# Editing a minibinder against a CopG family protein

The target was a CopG family ribbon-helix-helix protein from the PVC group.

Target sequence: MIRGKGMKKEKQNYKRFSVTMPAELYEELEEMAEDRGMDNRSMMISDLVKREVLKHRQLDRSRVMAGTLTISYDAAVDDCANRLIALRRNYLDEVISTFQVMLEDGKNLEIWLVQGQVEVLHTLLSRALKCSKSMMGQITFADAILPPLRTNR

Starting binder sequence: SNNEEYYRLAKLLVDAFQAYIRKATHENAQAIVTVLGAQKELAERIGSPYYDNIKGNYEFYREVAEELREAERRAAQ

Modelled complex:
């Protein structure tokens, strides 16, 4: 539970709170801040949270949006490719194009061009993530919709 | 490594799709085609089982780019 109360500073209202996390994650956060040239941890964390808040605010769950769904999984541990094919059969209206590549070390990378109601696309991502314990993935929405396109079979 | 090249091309492909979604121009569709061409060449070189999928997408977006080129040419007349 994050708890904090900060004093107002100058012309901007600032709030203070404390965060705890595993030591390894903290070290990765410090490395990321250095790599991105951020002035301090508070600034970087604020920027990360801002991106997530803006993403959440863009959620009109009934709004139709287009985006890219990027997923990767370890095919050597899980055979999830068939489960993903079966999943996509339930989302034929939303999945416009799919690209698959096999990486070294038995990993697969897939990029799906998607369009649909935001709620439906989030459900699609959630179901895809359940196809393998090794699945990593995200969806990036474009603030637009695709023009009429022929569907890539 | 081939993995690093695949990750680089995948990021470029996502960026090209994002640009095309925002504005469906010949230029933006051609950027998709260019990245898919590089992916197709790499897949062919290493004998990837996904070569046919990449080639199919390459051909499809080539057709999209040509349709946009023609539409833009017609609009300029």

All structures, and all verdicts on whether an edit helped, hurt or preserved binding, were computed rather than measured.

## L36Y

The binder was modified through L36Y, and its predicted affinity fell sharply. Leu36, in the binder's second helix, had rested against the target's Phe99. The mutant could not be placed reliably on the target, perhaps because this spot had no room for a bulky ring with a polar tip.

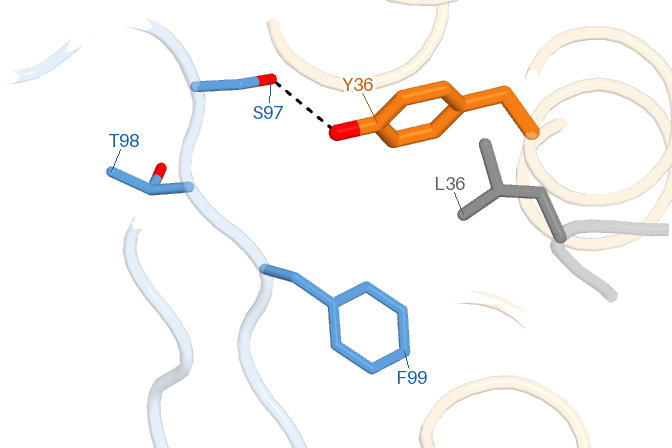
L36Y is shown near the target's Ser97, Thr98 and Phe99, with the old side chain gray, the new one orange and target residues blue. Only one of the repeated predictions is pictured each time, with dashes for its possible hydrogen bonds; only those that persist from model to model count as bonds in the text.

## N3L and P49Y

The N3L and P49Y mutant was predicted to bind far less tightly than the best design so far. Asn3, in the first helix, had touched the target's Leu103 and Glu104 and hydrogen-bonded to the Glu104 backbone, while Pro49, in a loop, had lain against the target's Met102. No dependable complex emerged. Leucine lacks that hydrogen-bonding ability and tyrosine lacks proline's rigidity, but neither edit could be blamed alone.

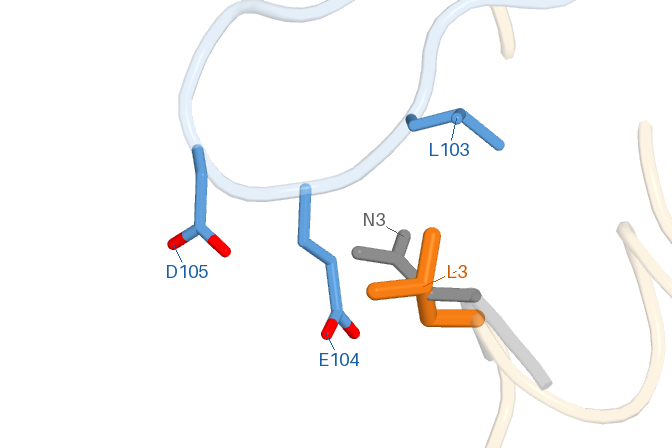
N3L is overlaid on the earlier pose beside the target's Leu103, Glu104 and Asp105.

## I21Y

Once the binder acquired I21Y, the complex was expected to be much less stable. Ile21, in the first helix, had nestled among the target's Ala66, Gly67, Leu113, Ala142, Ala144 and Leu146. The mutant's position on the target was uncertain, suggesting that this nonpolar hollow could not accommodate tyrosine.

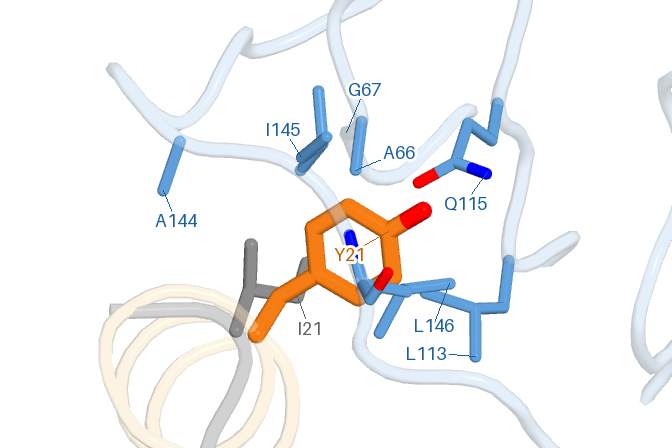
I21Y is overlaid on the earlier pose among target residues including Ala66, Gly67, Leu113 and Leu146.

## Y6Q

With Y6Q in place, predicted binding was much stronger than for the best design so far. Tyr6, in the first helix, had leaned on the target's Val101 and Leu103. Glutamine kept those contacts and added a hydrogen bond to the backbone of the target's Met102. A flexible amide can satisfy exposed backbone groups along a strand, which may explain the gain. Y6Q was carried forward.

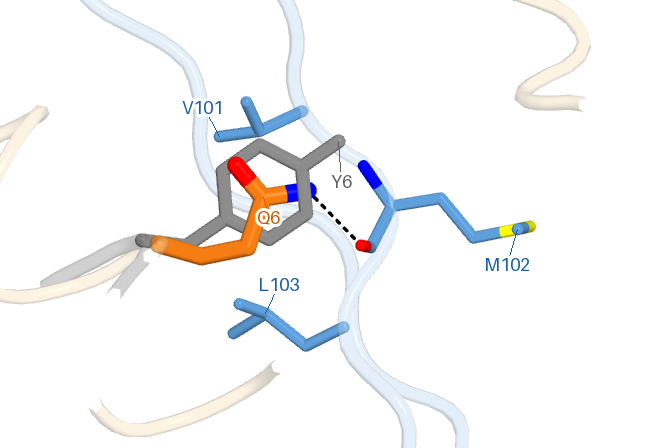
Y6Q is shown beside the target's Val101, Met102 and Leu103.

## N3Y and V14L

Against the target, the N3Y and V14L mutant performed better in the prediction than the best design so far. Tyr3 gave up asparagine's backbone hydrogen bond but spread across the target's Met102 as well as Leu103 and Glu104. Leu14, further along the first helix, met the target's Thr68 and Ile111, as valine had. Larger side chains may have covered the surface more fully, though their contributions could not be separated. Both edits were kept.

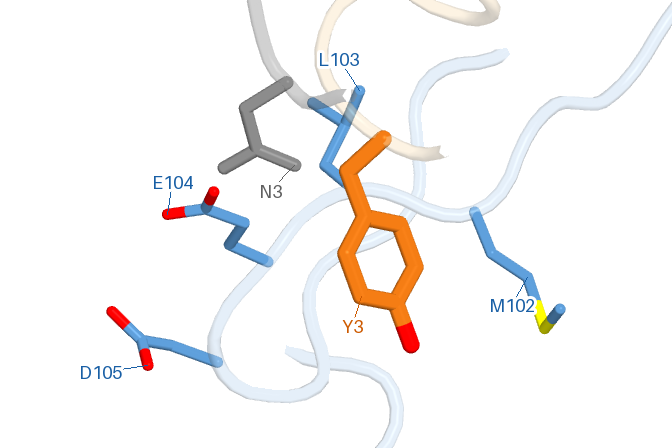
N3Y is shown with the target's Met102, Leu103, Glu104 and Asp105.

## Q18Y

The edit Q18Y lowered the binder's predicted affinity steeply. Gln18, in the first helix, had touched and hydrogen-bonded to the target's Thr68. Tyrosine left that residue and settled against the target's Thr140. The rigid ring apparently could not replace a well-placed amide.

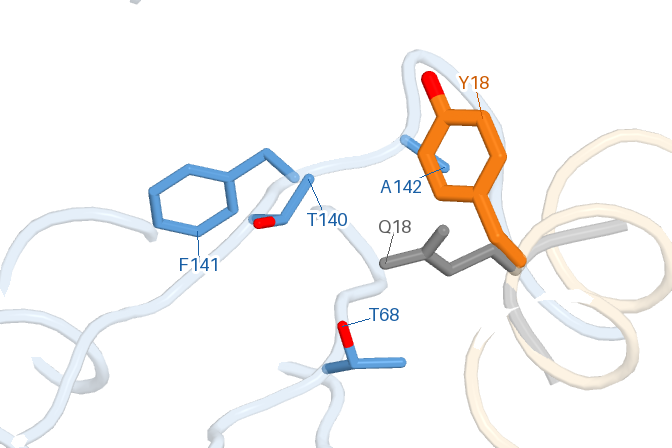
Q18Y is shown near the target's Thr68, Thr140, Phe141 and Ala142.

## E67R

The E67R mutant was modelled as binding less tightly than the best design so far. Glu67, in the third helix, had formed a salt bridge with the target's Arg150. Arginine lay against the target's Leu149 instead, and that contact probably did not repay the loss of the charge pair.

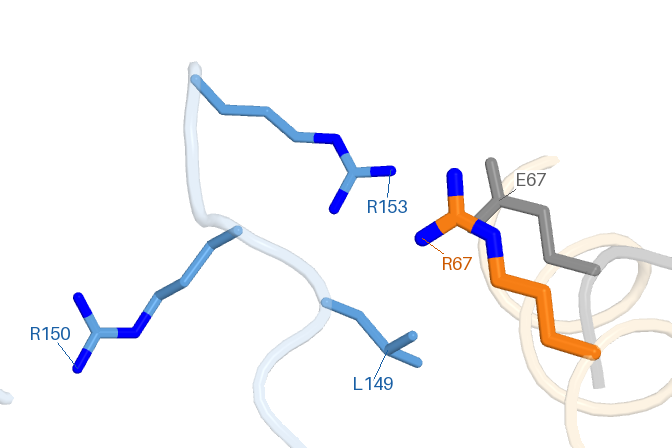
E67R is shown with the target's Leu149, Arg150 and Arg153.

## Y3F and Y50R

When the binder took on Y3F and Y50R, the computed complex became far less stable. Phe3 retained the contacts of Tyr3. Tyr50, in the third helix, had covered the target's Gln100, Val101 and Met102 and hydrogen-bonded to its Asn108, whereas arginine reached only Gln100 and Met102. Those losses made Y50R the likelier cause, although it was not tested alone.

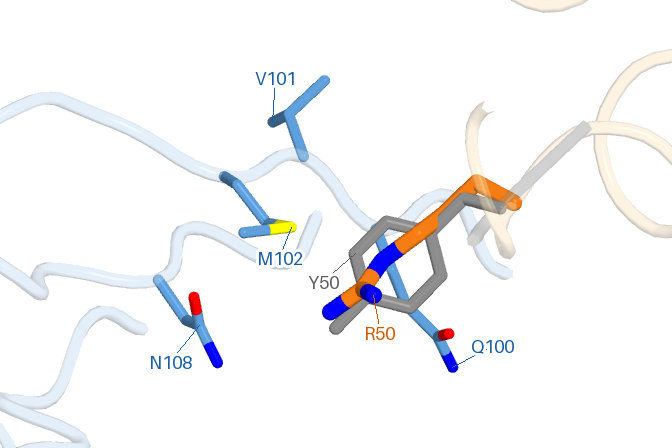
Y50R is shown beside the target's Gln100, Val101, Met102 and Asn108.

## A10V

With A10V in place, predicted binding about matched that of the best design so far. Ala10, in the first helix, had only grazed the target's Val101, Leu109 and Ile111. Valine made firmer contact with Leu109 while the binder's Tyr7 lost its own, so one contact may simply have replaced another. The edit was not kept.

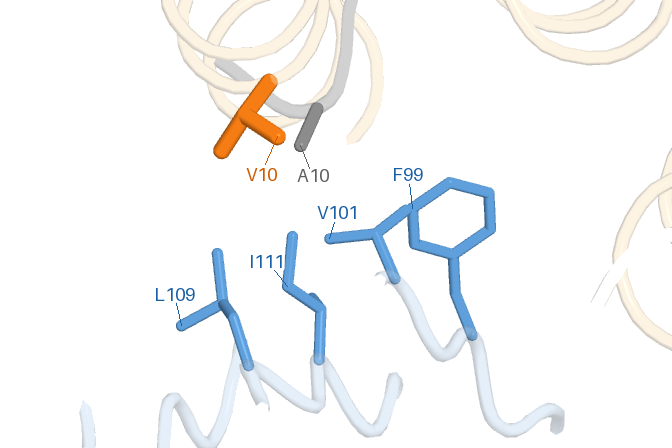
A10V is shown among the target's Phe99, Val101, Leu109 and Ile111.

## S1A

The S1A mutant was predicted to perform on par with the best design so far. Ser1, at the binder's tip, had just brushed the target's Glu104, and alanine found no lasting partner. The hydroxyl seemed to contribute little, and the edit was left behind.

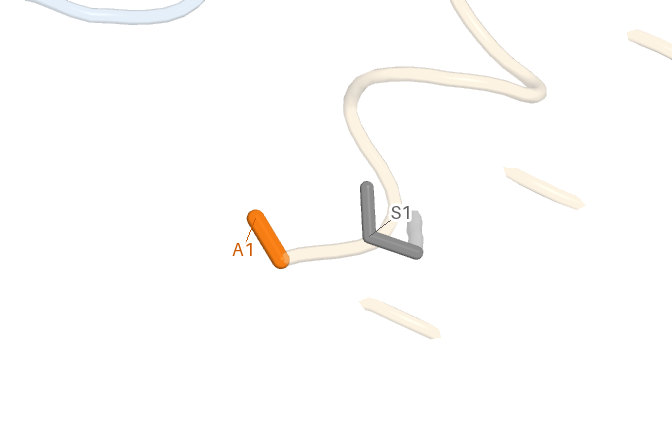
S1A is shown with the old binder overlaid on the new pose and no target residue near enough to draw.

## I54K

Changing the binder through I54K made its predicted affinity drop sharply. Ile54, in the third helix, had pressed against the target's Phe99, and the mutant yielded no trustworthy pose. Burying a charge is costly, so lysine was probably a poor fit for this nonpolar site.

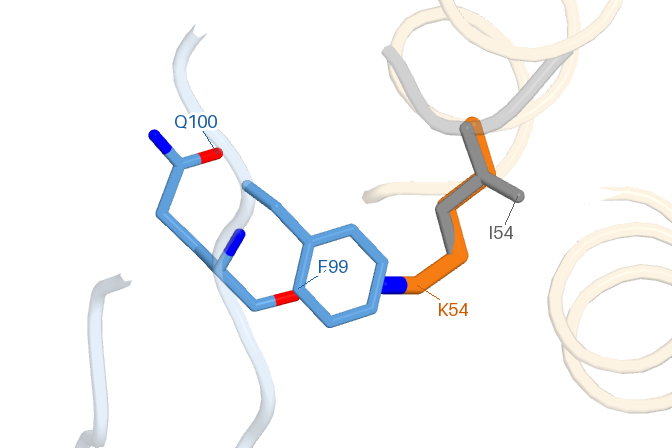
I54K is overlaid on the earlier pose beside the target's Phe99 and Gln100.

## I21A and E63Q

The I21A and E63Q mutant was expected to bind far less tightly than the best design so far. Ile21 had filled the hollow around the target's Ala66, Gly67, Leu113 and Ala142, and Glu63, in the third helix, had paired with the target's Arg150. The mutant's placement was unresolved. Alanine would leave a cavity and glutamine would remove the charge, so either or both could have been responsible.

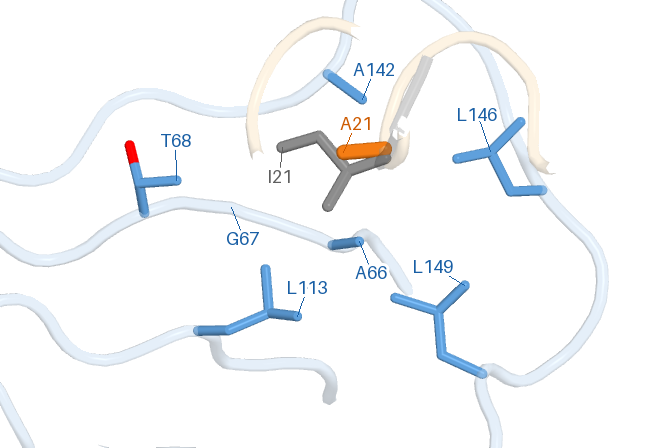
I21A is overlaid on the earlier pose among target residues including Ala66, Gly67, Leu113 and Ala142.

## L36M and F60V

With the binder carrying L36M and F60V, the modelled complex was much less stable. Met36 lost leucine's contact with the target's Phe99. Phe60, in the third helix, had lain across the target's Arg150, Thr151 and Asn152, but the smaller valine scarcely reached Arg150. Packing thinned at both sites, and the blame could not be divided.

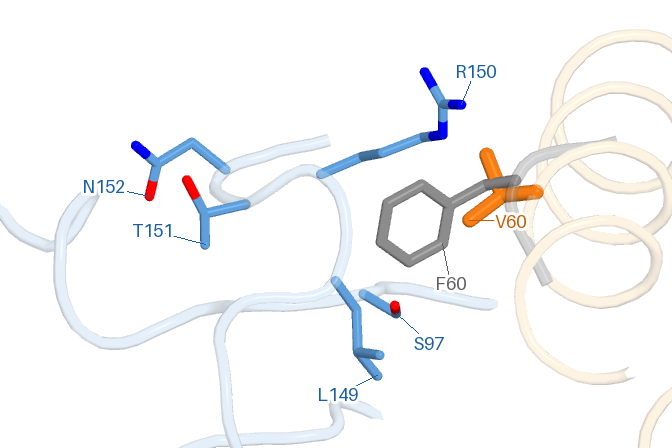
F60V is shown near the target's Ser97, Leu149, Arg150, Thr151 and Asn152.

## E67M

With E67M in place, predicted binding was far weaker than for the best design so far. Like arginine earlier, methionine traded the salt bridge with the target's Arg150 for contact with its Leu149. Since a neutral residue also did poorly, losing the acidic group explained both mutants better than charge repulsion did. The contacts did not show why methionine fared worse.

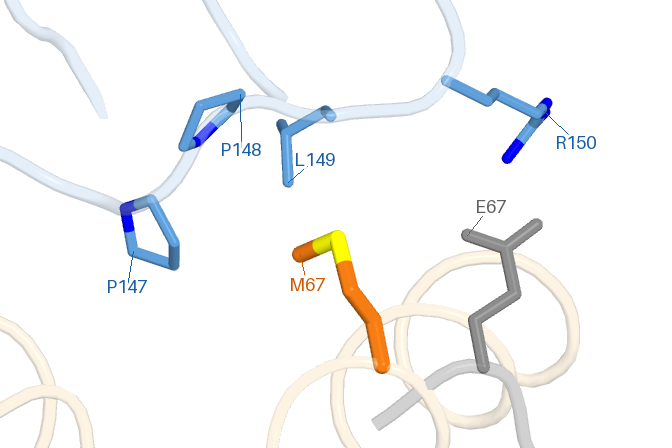
E67M is shown with the target's Pro147, Pro148, Leu149 and Arg150.

## Q39F

Against the target, the Q39F mutant was computed to do about as well as the best design so far. Gln39, in the second helix, had touched the target's Phe99, and phenylalanine reached its Val101 too. The extra nonpolar contact brought no clear benefit, and the edit was not adopted.

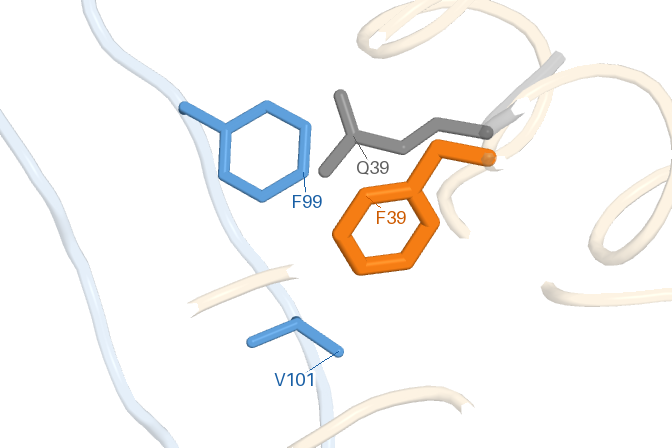
Q39F is shown beside the target's Phe99 and Val101.

## Y20F

The edit Y20F left the binder's predicted affinity essentially steady. Tyr20, in the first helix, had rested on the target's Leu113, while phenylalanine rested on its Leu146. Either ring found a leucine, suggesting that the hydroxyl was dispensable. Tyr20 was retained.

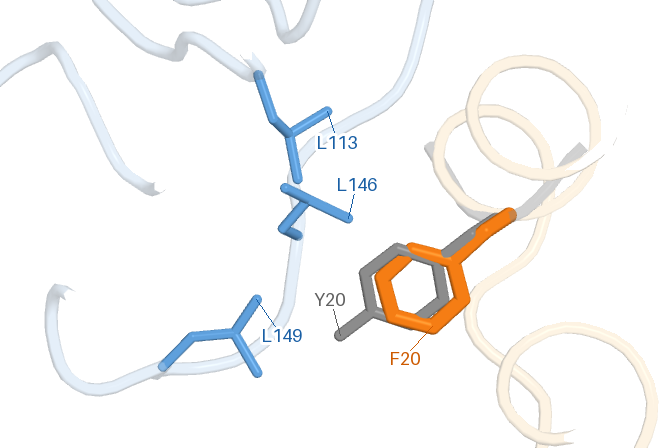
Y20F is shown with the target's Leu113, Leu146 and Leu149.

## Y61N

The Y61N mutant was predicted to bind much less tightly than the best design so far. Tyr61, in the third helix, had both touched and hydrogen-bonded to the target's Ser97. No convincing complex was found for the mutant. Asparagine can form hydrogen bonds too, but it probably lacked the reach and bulk needed here.

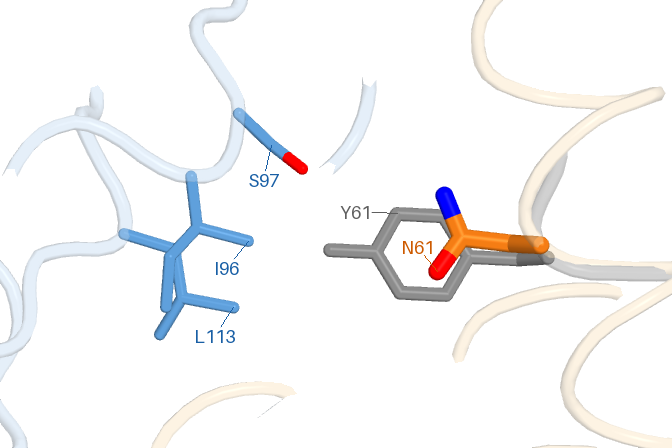
Y61N is overlaid on the earlier pose near the target's Ile96, Ser97 and Leu113.

## Y50D

Once the binder acquired Y50D, the complex was expected to be more stable. Aspartate gave up tyrosine's broad packing and its bond to the target's Asn108, but stayed against the target's Val101 and hydrogen-bonded to Gln100 and the Met102 backbone. A short acceptor may suit this stretch of strand, whereas the long, positive arginine tried earlier had made no such bonds. Y50D was kept.

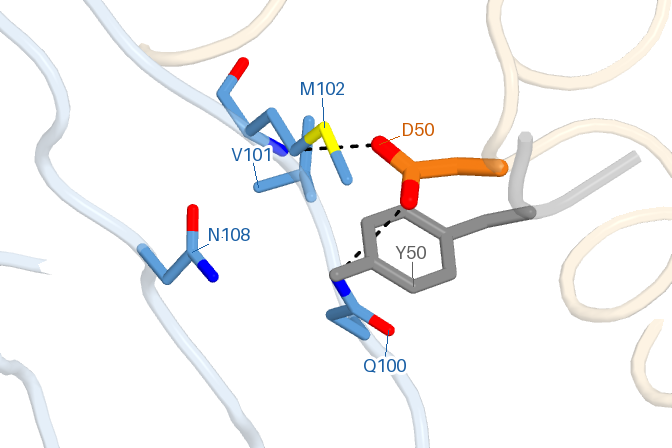
Y50D is shown beside the target's Gln100, Val101, Met102 and Asn108.

## The final design

The best design overall combined N3Y, Y6Q, V14L and Y50D. It was predicted to bind far better than the starting binder, with a confidently modelled interface.

Final binder sequence: SNYEEQYRLAKLLLDAFQAYIRKATHENAQAIVTVLGAQKELAERIGSPDYDNIKGNYEFYREVAEELREAERRAAQ

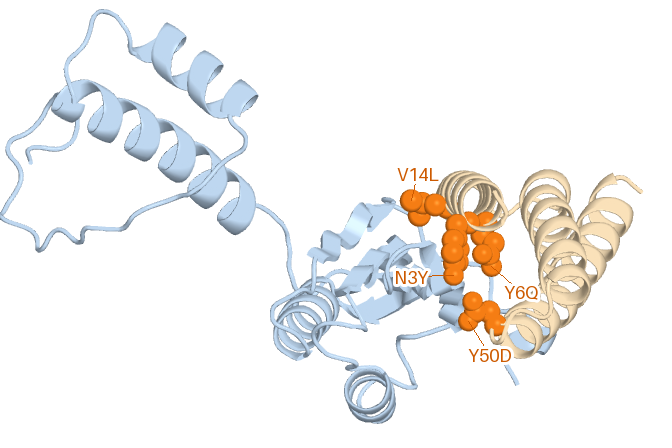
The whole final complex is shown with the target pale blue, the binder pale orange and the side chains changed from the start as orange spheres.

## What this target wants from a binder

The predictions favored close-fitting nonpolar side chains at the core: the binder's Ile21 in the hollow by the target's Ala66 and Leu113, and its Leu36 and Ile54 against the target's Phe99. Tyrosine at binder position 21 or 36 and lysine at 54 were changes to avoid.

Along the target's strand from Thr98 to Met102, they favored polar groups able to reach the backbone. The binder's Asp50, Asn53 and Asn57 did so in the final model. Gln6 brought a large predicted gain, although its backbone bond was absent from that model. Tyr3 and Leu14 were favored as a pair.

Elsewhere, the predictions favored keeping the binder's Gln18 for the target's Thr68, Tyr61 for Ser97, and an acidic residue at position 67 near Arg150, though in the final model Glu67 bonded to the backbone there rather than forming a salt bridge. The evidence for keeping Pro49, Phe60 and Glu63 came only from paired edits. Binder positions 1, 10, 20 and 39 tolerated the replacements tried, and extra nonpolar contact alone was no guarantee of better predicted binding.